The site on this bacterial sulfotransferase family protein, an enzyme class that moves sulfuryl groups onto acceptor molecules, asks a binder to satisfy two kinds of chemistry at once. Greasy and aromatic side chains (Phe25, Val36, Leu37, Phe47) lie among charged ones (Arg26, Glu30, Glu51, Asp53, Arg73), and the strand through Val36 offers backbone for pairing. The binder was a nanobody, and residues are numbered sequentially along each chain. Structures and binding outcomes alike were computed, never measured, so every effect described here is a model's prediction.

Target sequence: MSDLGTRPKILALWSAPRSRSTAFFRMMCERGDFQVLHEPFSYLAEFGQVEVDGEQRRTEADVLAAMRTTAGRSPLFFKDTTDERYPGVLADRRFLGEDAAHTFIIRHPAETIASYHAVNPDVRRHQIGFEAQYELFQAAWEATGRTPVVIDGNDLVERPEAVVEAYARATGIPYLEKALSWQPESRKEWRPSERWHSDVSTSSGFTAERRKHDVDVASHPVLGGYLEHHLPFYEKLRAHRLAV

Starting nanobody: QVQLVESGGGSVQAGGSLRLSCAASGQTSSLLILGWFRQAPGKEREGVAALLTIAGNPYYADSVKGRFTVSLDNAKNTVYLQMNSLKPEDTALYYCAASSLWFRPWTRPSQYSYWGQGTQVTVSA

Modelled complex:
Amino acid sequence: MSDLGTRPKILALWSAPRSRSTAFFRMMCERGDFQVLHEPFSYLAEFGQVEVDGEQRRTEADVLAAMRTTAGRSPLFFKDTTDERYPGVLADRRFLGEDAAHTFIIRHPAETIASYHAVNPDVRRHQIGFEAQYELFQAAWEATGRTPVVIDGNDLVERPEAVVEAYARATGIPYLEKALSWQPESRKEWRPSERWHSDVSTSSGFTAERRKHDVDVASHPVLGGYLEHHLPFYEKLRAHRLAV
Amino acid sequence: QVQLVESGGGSVQAGGSLRLSCAASGQTSSLLILGWFRQAPGKEREGVAALLTIAGNPYYADSVKGRFTVSLDNAKNTVYLQMNSLKPEDTALYYCAASSLWFRPWTRPSQYSYWGQGTQVTVSA
């Protein structure tokens, strides 16, 4: 990673599914100083190909190469989910340690499991994503010798200015207050979201897709096991979260 | 790889309404922004409205704010432009556009990888 007064050419945000990474993604879209790409590795894993920079890419190595080319023109931000393990990313030591700053967003697994189960009742244990997220965190730490940045998704929603300012300081990007106020309607406007089925909840006030999750994850016969498996990984990540 | 097909254009009196549709087909899952552009005779293609497929935040040109609404139906892979209080100045060929890479400003045609053929909107005085 270049650290002598230069911002990263590639900035990555890695999230277990349902950890409020969409709010952060929206802020990055409003900044104007980053090209933005949504979940290229997760899409590649799901569909066998993903478009990056106008061409279809069919391997993680091809996506990584395309990102480097794209970032050569202007800084690139992407977010992705760790509902899958990405062996090509994990094997690319230069990407882990030099080409990109790797950052992480977390939310308590009891909340993320409940949210994920509500949209996909067939969710499987590994897809909860904290084990793969922690593996990537460790790989980035090993490659750079520095603790990767971790932010708490609930802190982001509750204290967005403080979290984003701390994130900006830690990653070497400018704090751009205007990107936090992308429009009143964008924070609350999609509540009549019957027409908005691309929905991923973007605020704590969102209601049309966000039903009360009546399931008690801890006592659920299957989901309780998911929680038990992922909680230690979450706690290891949380120990490094930015204080706000 | 991605095809965009517009429909819903036509002729209408000033003050009237039209709804344009843009159906997307092919490899649409990675599309991040969907937008509407228009080109009046003798003018450059200009941005009208756009929508991020994630979280649904719309963008509008100042000339159409409050009159036009962009929306997306993910189940049908269709983006809509509801045009109310139409004016003769809105007469143009309207294009749907899409991209998997986002960069501000949303109004640059060169940012969009895929384009429809256009649908004509004519507003009589």

In the starting model, CDR3 did much of the work. Trp102 lay against Cys29 and paired backbone to backbone with Val36, Leu101 sat on Leu37 and Thr70, and Arg104 formed a salt bridge with Glu30. CDR1 and CDR2 covered Phe25, Arg26, Tyr43 and Phe47. This was the first parent, the design against which the next variant was judged.

The first variant carried Ser29Phe/Ala55Leu/Tyr114Phe. In CDR1, Ser29 touched Phe47 and hydrogen-bonded to Tyr43 through its backbone; in CDR2, Ala55 rested on Arg26; in CDR3, Tyr114 hydrogen-bonded to Glu51. Seemingly, this variant's predicted affinity for the target was higher than the parent's, and it became the new parent. Phe29 now lay against both Tyr43 and Phe47, Leu55 stayed on Arg26, and Phe114 kept its contact with Glu51 without the hydrogen bond. The added aromatic and greasy surface probably helped, but the pose shifted and the three swaps cannot be separated.

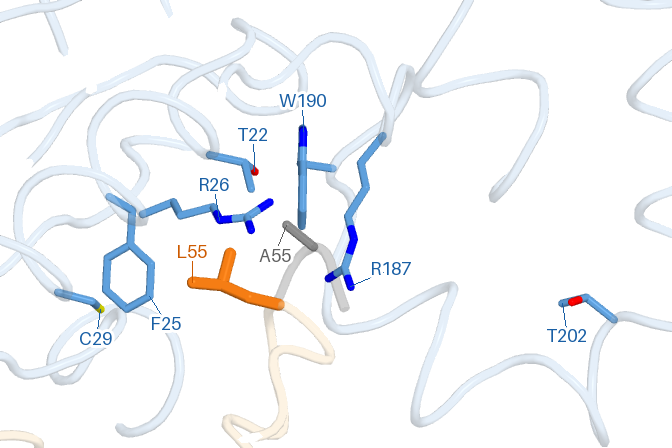
Close-up of Ala55Leu near target residues Phe25, Arg26, Cys29 and Trp190, with the old side chain in gray, the new one in orange and the target's residues in blue. Each close-up shows one of several predicted models, with close polar atoms joined by dashes; only those that persist from model to model count as bonds in the text.

Next came Gly56Glu/Trp102Val/Ser113Ile. Gly56, in CDR2, only grazed Arg187; Trp102 lay on Cys29 and Val36 and held the backbone pairing; Ser113, late in CDR3, skimmed Glu51, Asp53 and Gly54. It was through these swaps that the binder was modified, and its predicted affinity fell far, so the parent stayed. The model gave no dependable placement, hence no new contacts to read. Valine's much smaller surface in place of tryptophan's is a plausible cause, though not an isolated one.

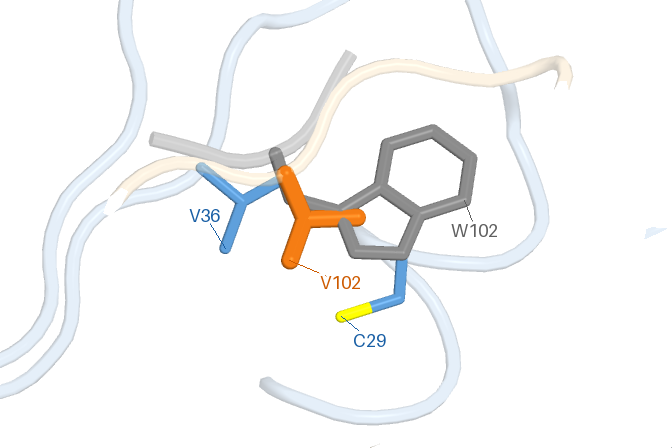
Close-up of Trp102Val beside target residues Cys29 and Val36.

Leu32Phe/Tyr59His/Ser100Arg followed. Leu32, in CDR1, touched Phe25 and Val36; Tyr59, in CDR2, hydrogen-bonded to Glu30; Ser100, in CDR3, used its side chain to hydrogen-bond both the side chain and the backbone of Glu51. Carrying these swaps, the binder formed a predicted interaction with the target far weaker than the parent's, and the parent was retained. The modelled complex was not reliable enough to show replacement contacts. Arginine's charge should suit Glu51, so its bulk in serine's place may have been the trouble, but either companion could be responsible.

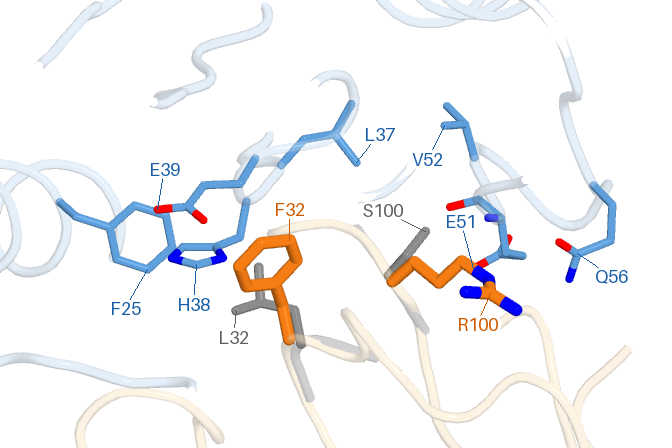
Close-up of Ser100Arg and Leu32Phe, the variant laid onto the earlier design's pose, with target residues including Phe25, Leu37, His38 and Glu51.

The next variant made one swap, Leu101Pro, in CDR3. Leu101 nestled against Gln35, Leu37 and Thr70. Seemingly, the variant's predicted affinity was far lower than the parent's, and the design was dropped. No trustworthy pose emerged. Proline is rigid and lacks a backbone hydrogen-bond donor, so it may have disturbed the loop's shape as well as trimming the greasy contact.

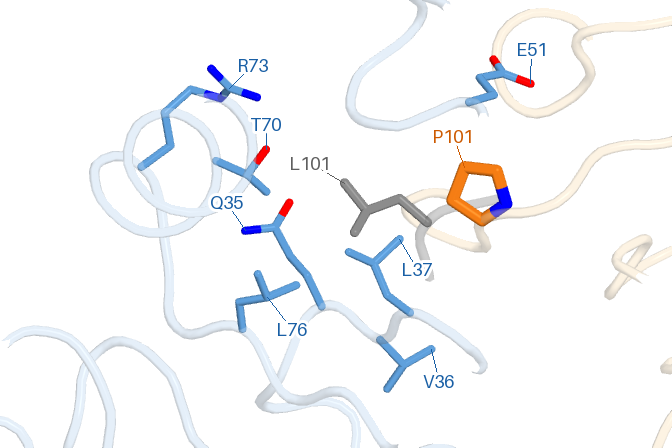
Close-up of Leu101Pro with target residues including Gln35, Leu37, Thr70 and Arg73.

Then came Ser30Gly/Leu32Ala/Ile54Leu. Ser30, in CDR1, sat on Tyr43; Leu32 covered Phe25 and Val36; Ile54, in CDR2, touched His38. It was through this trio that the binder was changed, and its predicted affinity dropped sharply; the parent was unchanged. Again the model could not place the binder with confidence. Alanine would leave much less greasy surface for Phe25 and Val36, a likely contributor among three.

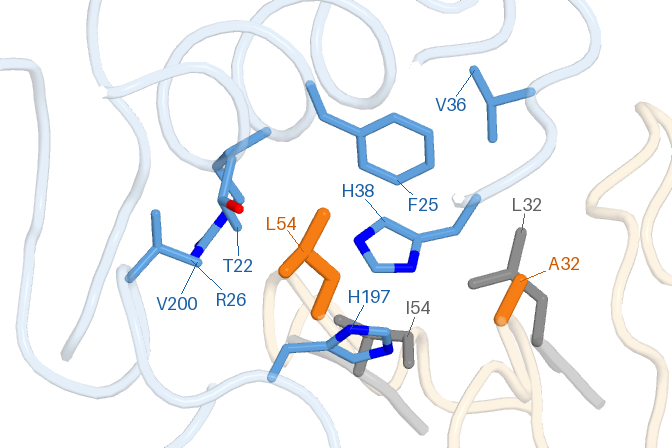
Close-up of Ile54Leu and Leu32Ala near target residues including Phe25, Val36, His38 and His197.

Ser30Val/Leu55Ser/Phe114Tyr altered Ser30 on Tyr43, Leu55 on Arg26 and Phe114 on Glu51. Carrying these swaps, the binder formed a predicted interaction far weaker than the parent's, which therefore stood. The binding mode was left unresolved. Tyr114 had been tolerated in the starting design, so suspicion falls more on the other two swaps, one of which replaced a greasy side chain with a small polar one.

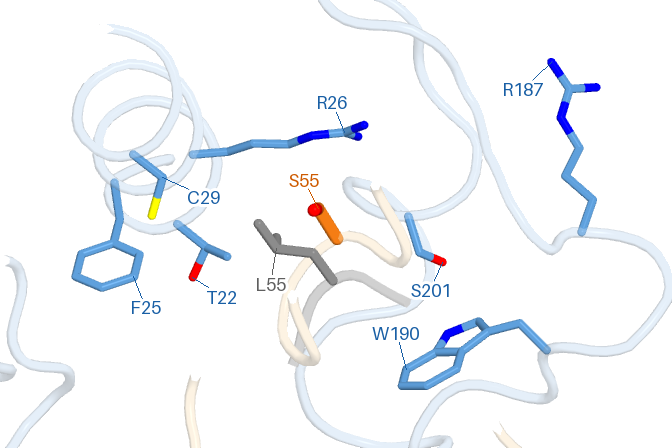
Close-up of Leu55Ser near target residues including Phe25, Arg26, Cys29 and Trp190.

Gln27Leu/Thr53Tyr/Ile54Met came next. Gln27, in CDR1, lay along Gln49 and Gln56; Thr53, in CDR2, had no lasting contact; Ile54 touched His38. Seemingly, this variant's predicted affinity was lower than the parent's, a clear loss but not a collapse, and the parent was kept. Leu27 lost its hold on the target, Tyr53 found none, and Met54 stayed on His38, while Leu101 exchanged Gln35 for Asp53. A greasy leucine is a poor match for two polar glutamines, which may account for part of the loss.

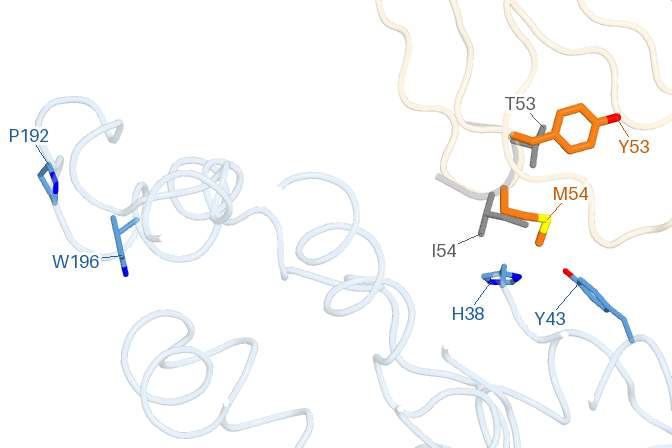
Close-up of Ile54Met and Thr53Tyr near target residues His38, Tyr43, Pro192 and Trp196.

Asn57His/Leu101Arg/Phe103Leu changed one CDR2 and two CDR3 residues. Asn57 brushed Arg26 and Glu30; Leu101 covered Gln35, Leu37 and Thr70; Phe103 lay across Asp33, Phe34, Gln35 and Ser74. It was through these swaps that the binder was altered, and its predicted affinity fell far, leaving the parent in place. Here the contacts were visible: His57 hydrogen-bonded to Arg26 and reached Glu185, Arg101 formed a salt bridge with Asp53 and a hydrogen bond to Gln35, and Leu103 kept only Gln35. The new polar links apparently did not repay the lost greasy contacts, and Arg101 also sat near the like charge of Arg73.

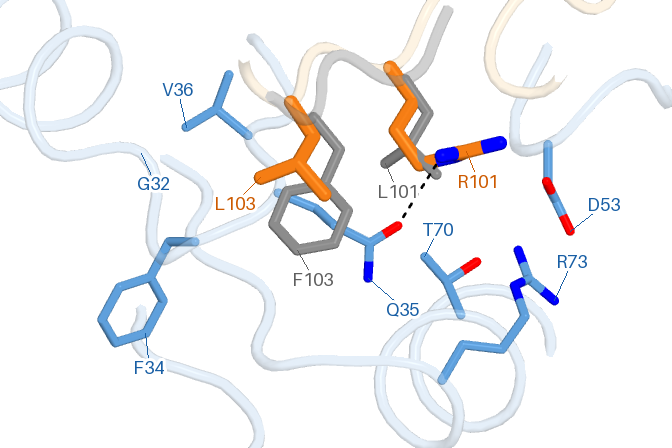
Close-up of Leu101Arg and Phe103Leu with target residues including Phe34, Gln35, Asp53 and Arg73.

Leu32Trp/Leu52Phe/Thr53Trp enlarged three side chains. Leu32 rested on Phe25 and Val36, Leu52, in CDR2, on Cys29, and Thr53 on nothing steady. Carrying them, the binder formed a predicted interaction far weaker than the parent's, and the parent held. The model did not settle on a credible arrangement. Overcrowding is a reasonable guess, with no way to say at which position.

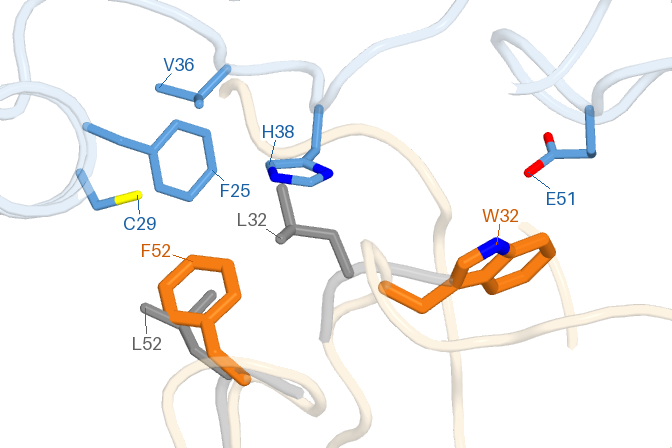
Close-up of Leu32Trp and Leu52Phe, the variant laid onto the earlier design's pose, with target residues Phe25, Cys29, Val36, His38 and Glu51.

Leu52Asn was tried alone, at the CDR2 residue resting on Cys29. Seemingly, the variant's predicted affinity was higher than the parent's, and it took over as parent. Asn52 itself only grazed Cys29. Elsewhere, Gln27 gained a hydrogen bond to Gln49, Leu32 reached His38 and Ile54 reached Phe25, while Leu101 lost Gln35 and Phe103 lost Asp33 and Phe34. The local contact does not explain the gain; small readjustments elsewhere may.

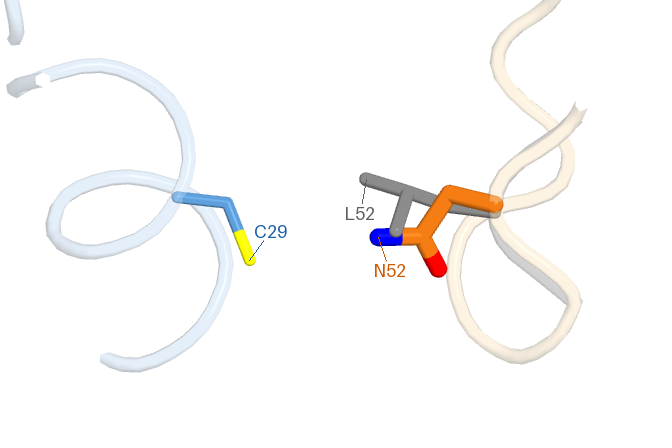
Close-up of Leu52Asn beside target residue Cys29.

Ser30Leu/Ile54Asn/Ser100Arg came after it. Ser30 touched Tyr43 and its side chain hydrogen-bonded to the backbone of Glu51; Ile54 covered Phe25 and His38; Ser100 hydrogen-bonded to Glu51 and to the backbone of Asp53. It was through these swaps that the binder was modified, and its predicted affinity fell steeply, so the parent remained. No firm pose was found. Leucine cannot make the side-chain hydrogen bond of Ser30, and asparagine is a polar stand-in for a greasy residue; either could have hurt.

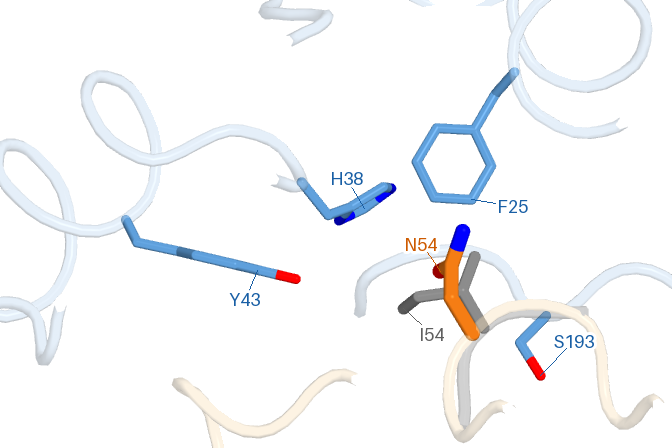
Close-up of Ile54Asn, the variant laid onto the earlier design's pose, with target residues Phe25, His38, Tyr43 and Ser193.

Ile54Arg tested the same CDR2 position by itself, where Ile54 lay against Phe25 and His38. Carrying it, the binder formed a predicted interaction far weaker than the parent's, and the swap was discarded. The model offered no reliable contacts for Arg54. A long, charged side chain is a poor substitute for a compact greasy one beside Phe25, which probably explains the loss.

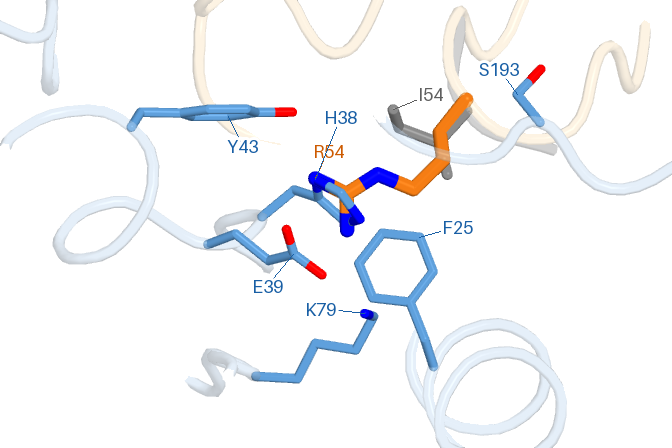
Close-up of Ile54Arg, the variant laid onto the earlier design's pose, with target residues including Phe25, His38, Tyr43 and Lys79.

Phe29Leu/Thr53Ser/Leu101Phe followed. Phe29 spanned Tyr43, Phe47, Gln49 and Val50; Thr53 had no steady partner; Leu101 touched Leu37, Asp53 and Thr70. Seemingly, this variant's predicted affinity was far lower than the parent's, and the parent survived. Its pose was too uncertain to interpret. Leu29 would give up aromatic contact with Tyr43 and Phe47, and Phe101 may have been too large; the two effects cannot be untangled.

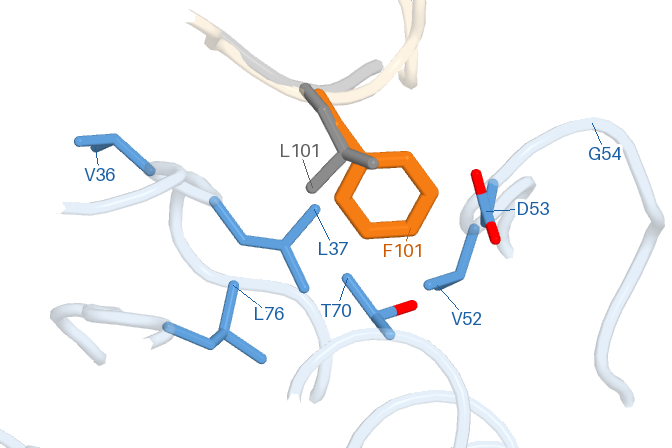
Close-up of Leu101Phe, the variant laid onto the earlier design's pose, with target residues including Leu37, Asp53, Gly54 and Thr70.

Gln27Thr/Asn57Thr/Pro58Thr then placed threonine at one CDR1 and two CDR2 positions. Gln27 hydrogen-bonded to Gln49 and also touched Gln56; Asn57 brushed Arg26 and Glu30; Pro58 had no steady contact. It was through these swaps that the binder was changed, and its predicted affinity rose, making it the new parent. Thr27 kept both glutamines and hydrogen-bonded to Gln56, Thr57 settled on Glu185, and Thr58 grazed it. Small polar side chains seem to suit this rim, though the swaps were not tested apart.

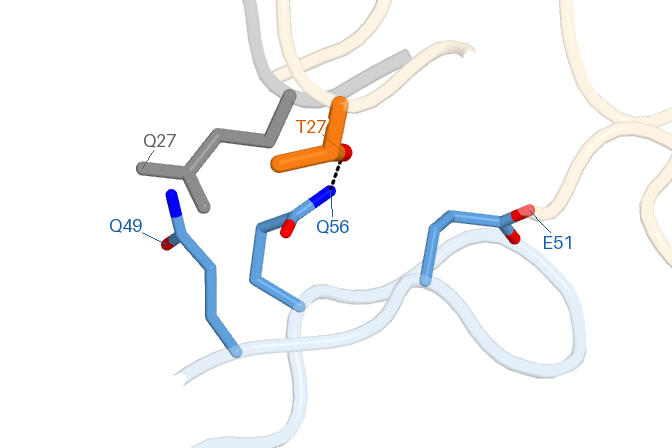
Close-up of Gln27Thr near target residues Gln49, Glu51 and Gln56.

Final nanobody: QVQLVESGGGSVQAGGSLRLSCAASGTTFSLLILGWFRQAPGKEREGVAALNTILGTTYYADSVKGRFTVSLDNAKNTVYLQMNSLKPEDTALYYCAASSLWFRPWTRPSQYSFWGQGTQVTVSA

This last variant was the best of the run, and its predicted affinity was far higher than the starting design's.

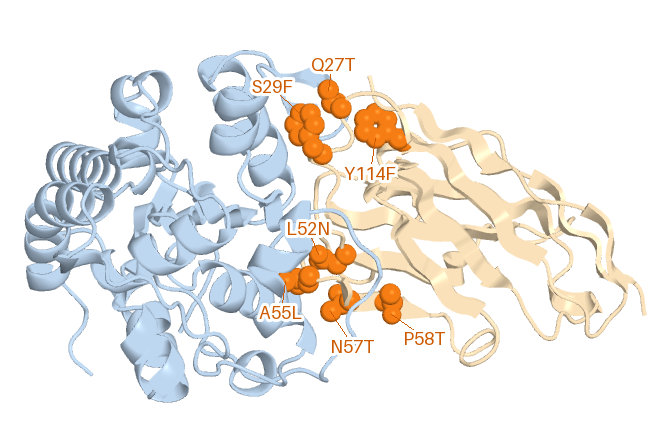
The whole final complex, with the target in pale blue, the binder in pale orange and the side chains that differ from the start shown as orange spheres.

The predictions favor a greasy core with a polar rim. In CDR3, Leu101 belongs against Leu37 and Thr70: proline failed there alone, and arginine and phenylalanine failed in company. Trp102 is best kept for Cys29 and Val36, though valine was tried only alongside other swaps. In CDR2, Ile54 should stay greasy and compact near Phe25 and His38; arginine there was costly by itself. In CDR1, leucine at 32 outlasted alanine, phenylalanine and tryptophan, all tested in combinations, and Phe29 suits Tyr43 and Phe47. Serines 30 and 100 earn their places through hydrogen bonds around Glu51 and Asp53, and bulkier replacements fared badly, again never alone. Asn52 was favored on its own, for reasons the contacts leave open, while Leu55, Phe114 and the threonines at 27, 57 and 58 came in successful groups and deserve more tentative credit. Above all, the modelled results warn against placing charge in the greasy center or proline at position 101.